Designing a nanobody against an acyl carrier protein

The starting design is a 119-residue nanobody, modelled against helices and an adjoining loop of an acyl carrier protein from Actinomycetes. All structures and effects on binding described here come from computer prediction, not laboratory measurement.

Target: MTDATTGTDTVTQTITDFIRQRCLDGDPKGELKPDTPLLAWGVLNSLNTVLLLNHIHDELGVTVPPSRINARDLKNVRAIASAVRAVAAETGS

Starting design: EVQLVESGGGVVQPGGSLRLSCAASGSASSIFLMAWYRQAPGKQRELVALIFPDDITLSADSVKGRFTISRVNAKDTVYLQMNSLRPEDTALYYCYMDEYNPETDTDYWGQGTLVTVSS

Folding the sequences together gives this model.
Amino acid sequence: MTDATTGTDTVTQTITDFIRQRCLDGDPKGELKPDTPLLAWGVLNSLNTVLLLNHIHDELGVTVPPSRINARDLKNVRAIASAVRAVAAETGS
Amino acid sequence: EVQLVESGGGVVQPGGSLRLSCAASGSASSIFLMAWYRQAPGKQRELVALIFPDDITLSADSVKGRFTISRVNAKDTVYLQMNSLRPEDTALYYCYMDEYNPETDTDYWGQGTLVTVSS
Repeated sequence: MTDATTGTDTVTQTITDFIRQRCLDGDPKGELKPDTPLLAWGVLNSLNTVLLLNHIHDELGVTVPPSRINARDLKNVRAIASAVRAVAAETGS
Repeated sequence: EVQLVESGGGVVQPGGSLRLSCAASGSASSIFLMAWYRQAPGKQRELVALIFPDDITLSADSVKGRFTISRVNAKDTVYLQMNSLRPEDTALYYCYMDEYNPETDTDYWGQGTLVTVSS
């Protein structure tokens, strides 16, 4: 983890940790990358999407609206992180 | 190709109820979710509620407890039950489907059904 991180690294780490532990049983083979196709692999489904959004709220204070729930914003960790940062910028005004 | 057709809009008094229907025709290969959006005059389109294929739902805070999204198991038909309607619910209501397809990112919109809440 870089100590000079923007909210970007913290956001990505929060999402990655949730998916690794909750969806991939700790990811023992180290397969989770920022571009891992979560929807295409079936890693992210309806239930764990809702749980992920709750986790993001609890850990980062960012309330991701349901309108961000779509295949484009949820396809991988990188896309999810970008959506979270965009929401944080909108609500931080 | 998928076509979405909404119905059930109309004029209703505050406190009233309406049920919107959205019928999907055609074949979708991989449905990620279906939803209802609305757009009031002069405002941006906003999500009302969404439903996943396993019937898990999410709703906007502004309609929680008043609107319920549902679907029929054997059909690609989605409903929005709207109770305790308020003037601010007046809008054009759109049906939406997000289809996951690795070759295309396809989403579909209906033409909308108008809901007017006024005394």

Residues are numbered sequentially along each chain, not by an antibody scheme. The binder's Phe32, in CDR1, nestles against target Leu39, Ile69, Asn70, Ala71 and Leu74. CDR2 covers target Ile69 and its surroundings, while framework Leu47 rests on target Pro66 and Ser67. CDR3 reaches target Leu39 and Ala40 and places aspartates around target Arg72.

Every mutation is in the binder. Each variant is built from and compared with the reference, the best design so far.

1. Is the Leu50Arg, Phe52Tyr, Tyr100Pro variant worse at binding than the starting design? Prediction: Yes, worse. Binder Leu50 and Phe52 originally cover target Ile69, and binder Tyr100 lies against target Leu39 and Ala40. The variant cannot be placed reliably. A charge on a nonpolar patch may be costly, but no mutation is tested alone.

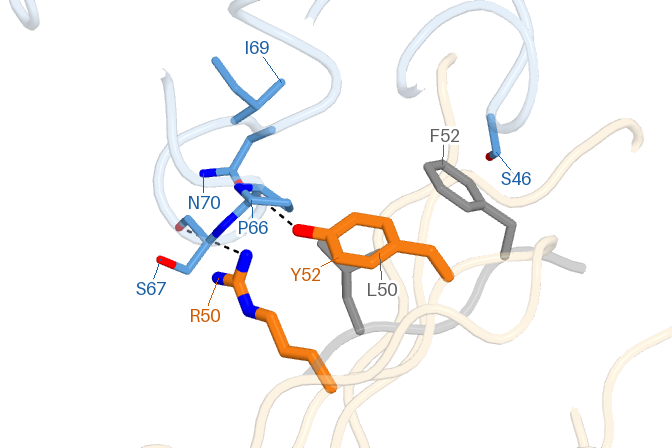
Phe52Tyr and Leu50Arg near target Ser46, Pro66 and Ile69, with old side chains gray, new ones orange and target residues blue. In every panel, a dashed line is a polar contact in that particular model; only those that persist from model to model count as bonds in the text.

2. Compare the Leu50Phe, Leu58Tyr, Tyr100Asn variant with the reference: which binds more tightly? Prediction: The reference does. Its two CDR2 leucines together cover target Val50, Pro66 and Ile69. Rings may crowd that surface, and asparagine offers target Leu39 less nonpolar contact, though the variant's position is too uncertain to confirm either idea.

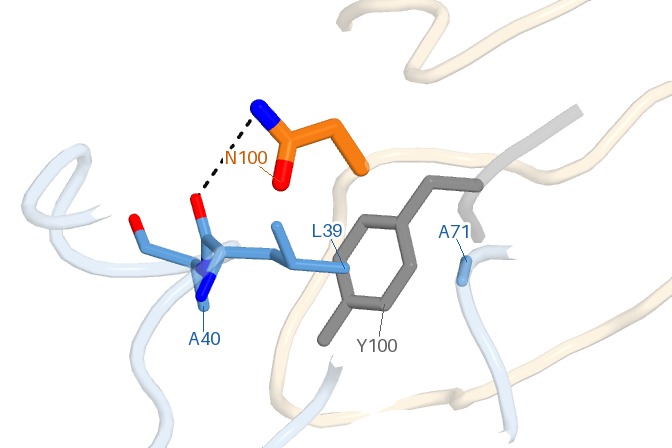
Tyr100Asn near target Leu39, Ala40 and Ala71.

3. Would the Phe52Trp, Asp54Glu, Tyr100Phe variant bind better or worse? Prediction: Worse than the reference. Binder Phe52 and Asp54 both meet target Ser46, the latter through a hydrogen bond. No dependable arrangement emerges for the variant, perhaps because enlarging both residues spoils a close fit.

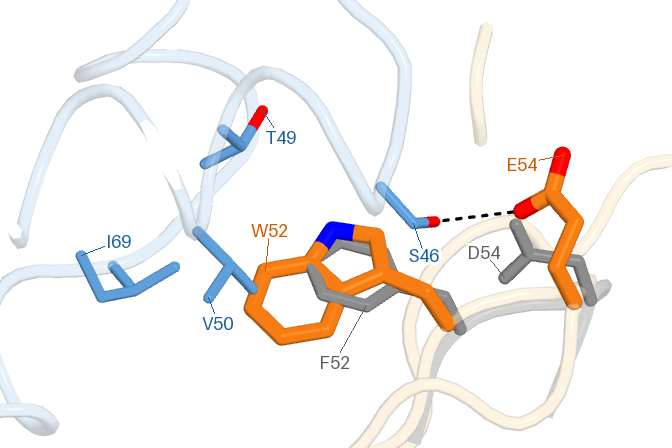
Phe52Trp and Asp54Glu near target Ser46, Thr49, Val50 and Ile69.

4. Does Leu50Trp reduce how well the binder holds onto the target? Prediction: Yes, the hold is reduced. The CDR2 leucine fits against target Pro66 and Ile69, whereas tryptophan leaves the binder's placement unclear. Both are hydrophobic, so bulk or shape is the likely problem.

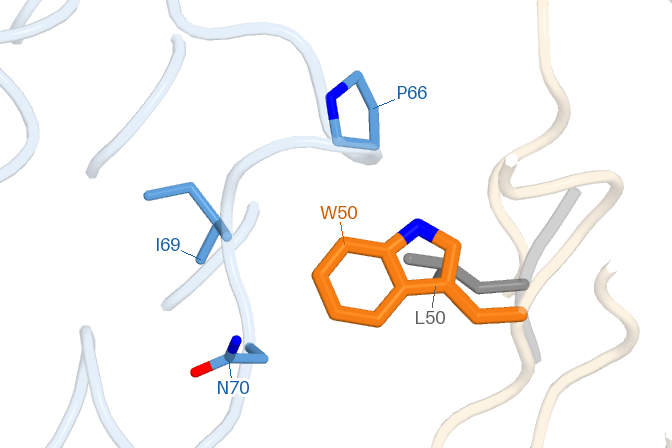
Leu50Trp near target Pro66, Ile69 and Asn70.

5. Does Phe32Ile weaken or strengthen the binder's grip? Prediction: It weakens it. The CDR1 ring spans target Leu39 and the stretch from Ile69 to Leu74. Isoleucine yields no trustworthy complex, suggesting that a smaller, branched side chain cannot replace the flat ring.

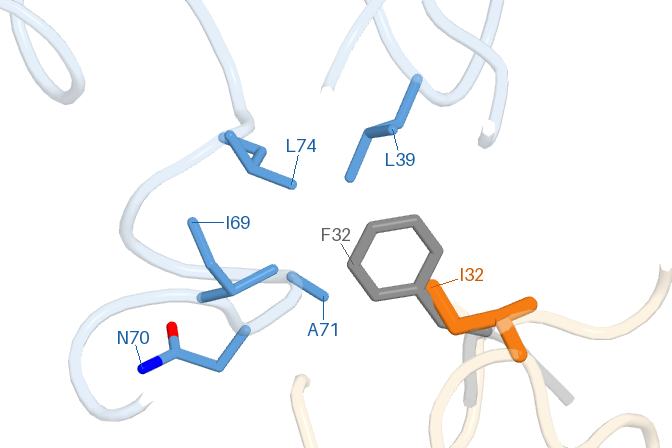
Phe32Ile near target Leu39, Ile69, Asn70, Ala71 and Leu74.

6. What is the net effect of Phe52Tyr, Ser59Gly, Tyr100Arg and Asp107Ser? Prediction: A net loss in binding. In the reference, binder Ser59 grazes target Pro66, and binder Asp107 forms a salt bridge with target Arg72. Removing that acid while adding an arginine may suit this basic patch poorly, but the new contacts are unresolved. The starting design remains the reference.

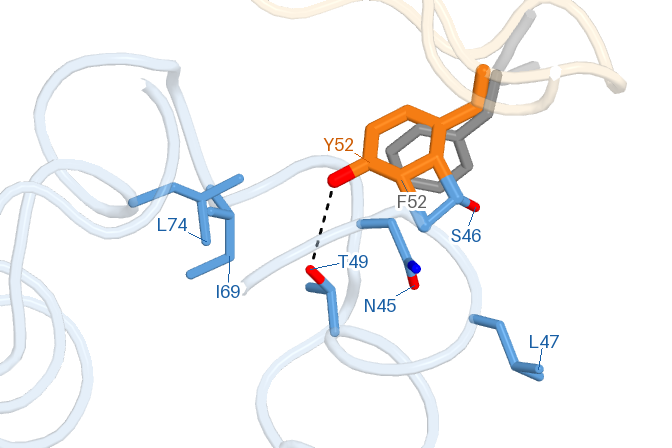
Phe52Tyr near target Ser46, Thr49 and Ile69.

7. Is the Asp98Ser variant worse at binding than the reference? Prediction: No, it's better. In CDR3, serine keeps the contact with target Asn70 and the hydrogen bond to the backbone of target Ala71, while giving up a salt bridge with target Arg72. A small neutral group may be easier to bury here than a charged one. This variant becomes the reference.

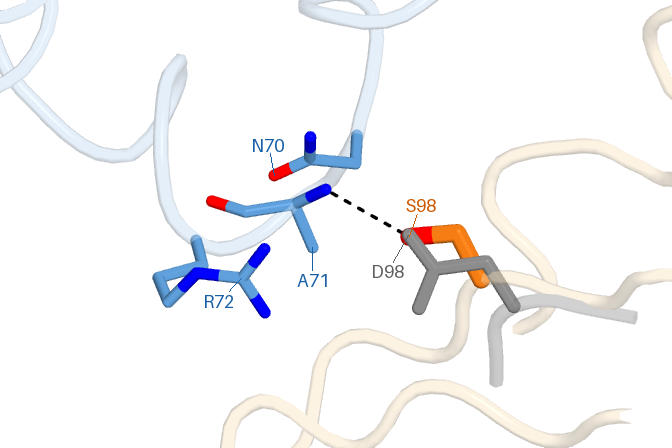
Asp98Ser near target Asn70, Ala71 and Arg72.

8. Which binds more tightly, the Leu58Phe, Tyr96Phe, Asp105Glu variant or the reference? Prediction: The reference does. There, binder Leu58 rests on target Val50, and binder Asp105 now pairs with target Lys75. Their replacements only brush target Pro66 and Arg72, respectively. These losses may outweigh the closer contact that binder Phe96 makes with target Asn70.

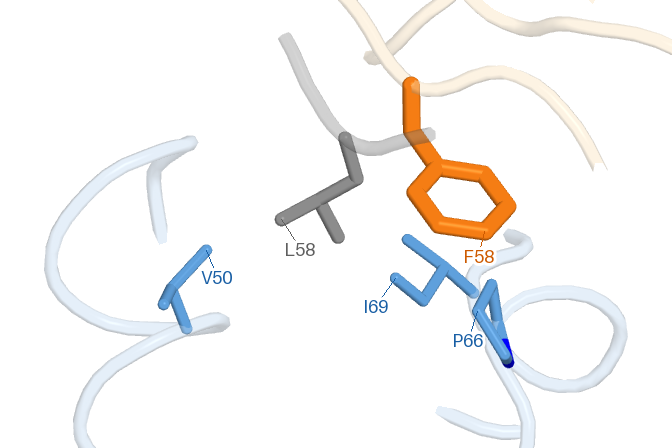
Leu58Phe near target Val50, Pro66 and Ile69.

9. Would the Ser29Asp, Ile56Leu, Tyr100Val variant bind better or worse? Prediction: Better than the reference. Binder Leu56 still lies against target Ser46, and binder Val100 still covers target Leu39 and Ala40, so a ring seems unnecessary there. Binder position 29 makes no lasting contact either way. The contacts do not explain the gain. All three mutations carry forward.

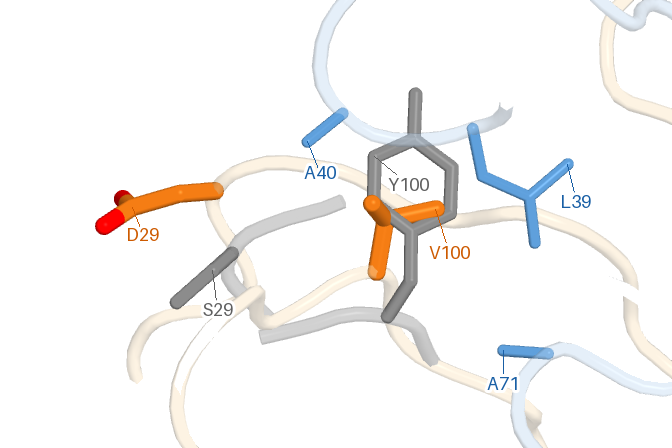
Tyr100Val and Ser29Asp, shown with target Leu39, Ala40 and Ala71.

10. Do Leu58Ile, Glu99Val, Glu103Asp and Thr104Asp loosen the binder's hold? Prediction: No, the hold becomes firmer. Binder position 58 trades a glancing touch on target Ile69 for packing against target Pro66. In CDR3, position 99 still skims target Ala71, while 103 and 104 have no persistent partners. Isoleucine's branching may fit better, but its share cannot be separated. All four mutations are kept.

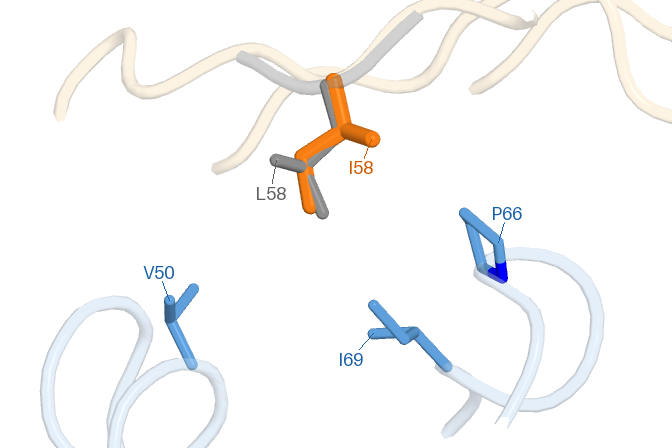
Leu58Ile near target Val50, Pro66 and Ile69.

11. Do Phe52Tyr, Ser98Thr and Asp107Ser weaken or strengthen the grip? Prediction: They weaken it greatly. The mutations add a hydroxyl to the ring beside target Ile69, add a methyl near target Asn70 and remove the charge paired with target Arg72. Any of these could hurt, and the variant has no clear seat on the target.

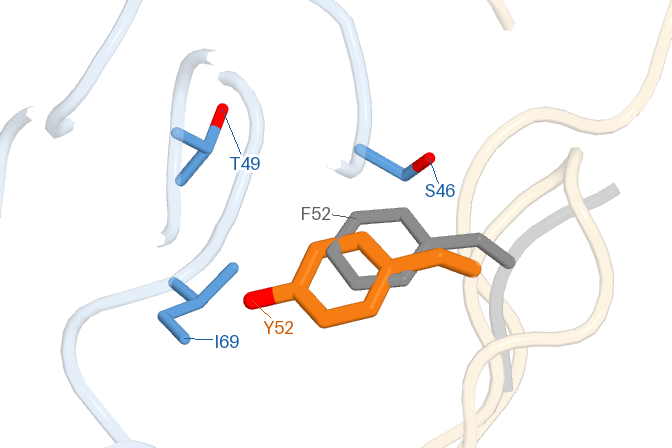
Phe52Tyr laid onto the earlier design's pose, near target Ser46, Thr49 and Ile69.

12. What is the net effect of Phe32Pro, Leu50Tyr and Leu56Glu? Prediction: A large loss in binding. Binder Phe32 and Leu50 normally press on target Ile69, and binder Leu56 on target Ser46. The new interface cannot be modelled with confidence, plausibly because the CDR1 ring is gone and CDR2 is more polar.

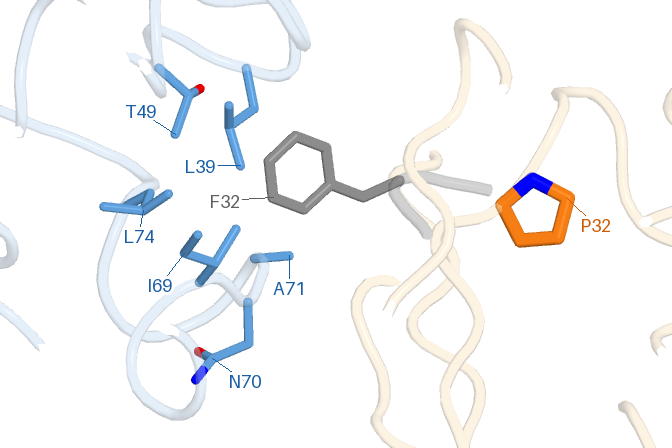
Phe32Pro laid onto the earlier design's pose, near target Leu39, Ile69 and Leu74.

13. Is the Asp29Ser, Ser30Asn, Asp105Gly variant worse at binding than the reference? Prediction: No, it's better. Neither CDR1 position engages the target steadily, before or after. Binder position 105 loses its salt bridge with target Lys75 and only grazes target Ala71 and Arg72, but binder Asp107 gains packing against that arginine. Glycine may let CDR3 settle differently, although it is not tested alone. This variant becomes the reference.

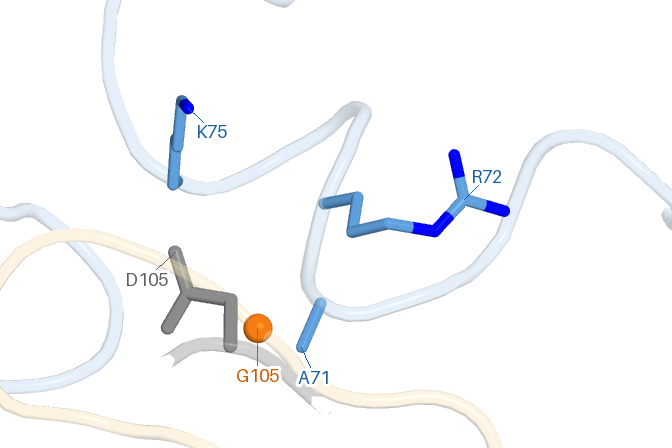
Asp105Gly near target Ala71, Arg72 and Lys75.

14. Compare the Leu50Ile, Asp54Thr, Leu56Val variant with the reference: which binds more tightly? Prediction: The reference, by far. Binder Ile50 adds contact with target Pro66, and binder Thr54 keeps the hydrogen bond to target Ser46. However, the shorter Val56 scarcely reaches that serine, and binder Asp107 loses its packing against target Arg72. These losses may contribute to the drop.

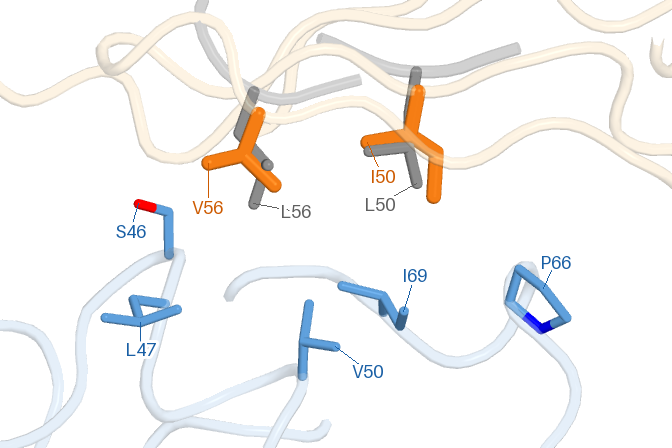
Leu50Ile and Leu56Val near target Ser46, Pro66 and Ile69.

15. Would the Phe32Ile, Asn101Leu, Asp104Arg variant bind better or worse? Prediction: Far worse than the reference. There, binder Asn101 lightly touches target Ala40, and binder Asp104 now forms a salt bridge with target Lys75. The variant's placement is uncertain, but arginine could repel that lysine, and Phe32Ile is already unfavorable alone in variant 5.

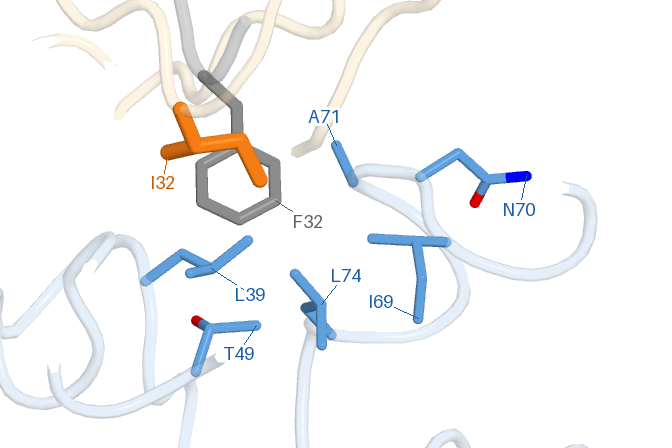
Phe32Ile near target Leu39, Ile69 and Leu74.

16. Does Asp54Ser reduce how well the binder holds on? Prediction: Yes, the hold is sharply reduced. This CDR2 position still hydrogen bonds to target Ser46, though binder Asp107 loses its packing against target Arg72. The local contacts do not explain so large a drop; the aspartate's charge or geometry may matter.

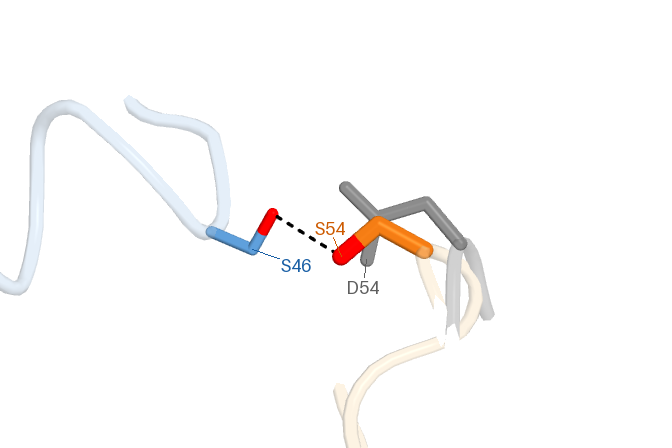
Asp54Ser beside target Ser46.

The best design overall is variant 13, which has a confidently modelled interface and is predicted to bind far better than the start. It carries Ser30Asn, Ile56Leu, Leu58Ile, Asp98Ser, Glu99Val, Tyr100Val, Glu103Asp, Thr104Asp and Asp105Gly.

Final design: EVQLVESGGGVVQPGGSLRLSCAASGSASNIFLMAWYRQAPGKQRELVALIFPDDLTISADSVKGRFTISRVNAKDTVYLQMNSLRPEDTALYYCYMSVVNPDDGTDYWGQGTLVTVSS

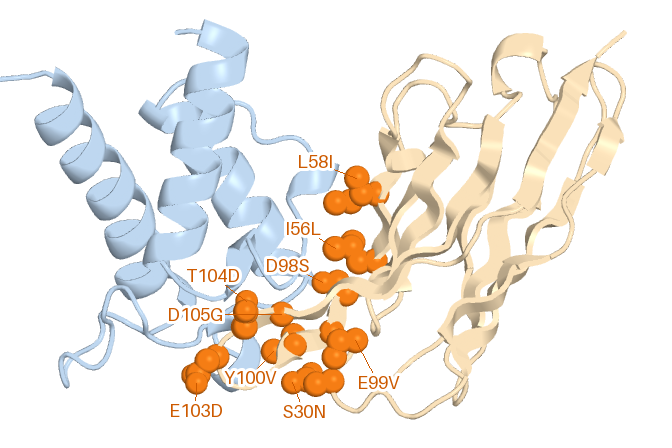
The final complex, with the target pale blue, the binder pale orange and side chains that differ from the start as orange spheres.

The predictions favor a close hydrophobic fit around target Ile69, supplied by binder Phe32, Leu33, Leu50 and Phe52. Binder Tyr37, Leu47 and Ile58 extend it over target Pro66 and Ser67. At target Ser46, they favor binder Asp54 for hydrogen bonding, with Leu56 alongside.

In CDR3, they favor a small, neutral Ser98 against target Asn70 and Ala71, the only improvement traced to a single mutation. Binder Val100 suffices at target Leu39 and Ala40, while binder Asp104 and Asp107 pair with target Lys75 and Arg72.

The clearest changes to avoid are Phe32Ile, Leu50Trp and Asp54Ser, each predicted to weaken binding alone. Evidence from combined mutations also argues, less firmly, against enlarging binder Phe52, putting rings at binder position 58 or removing the binder's acids at 104 and 107.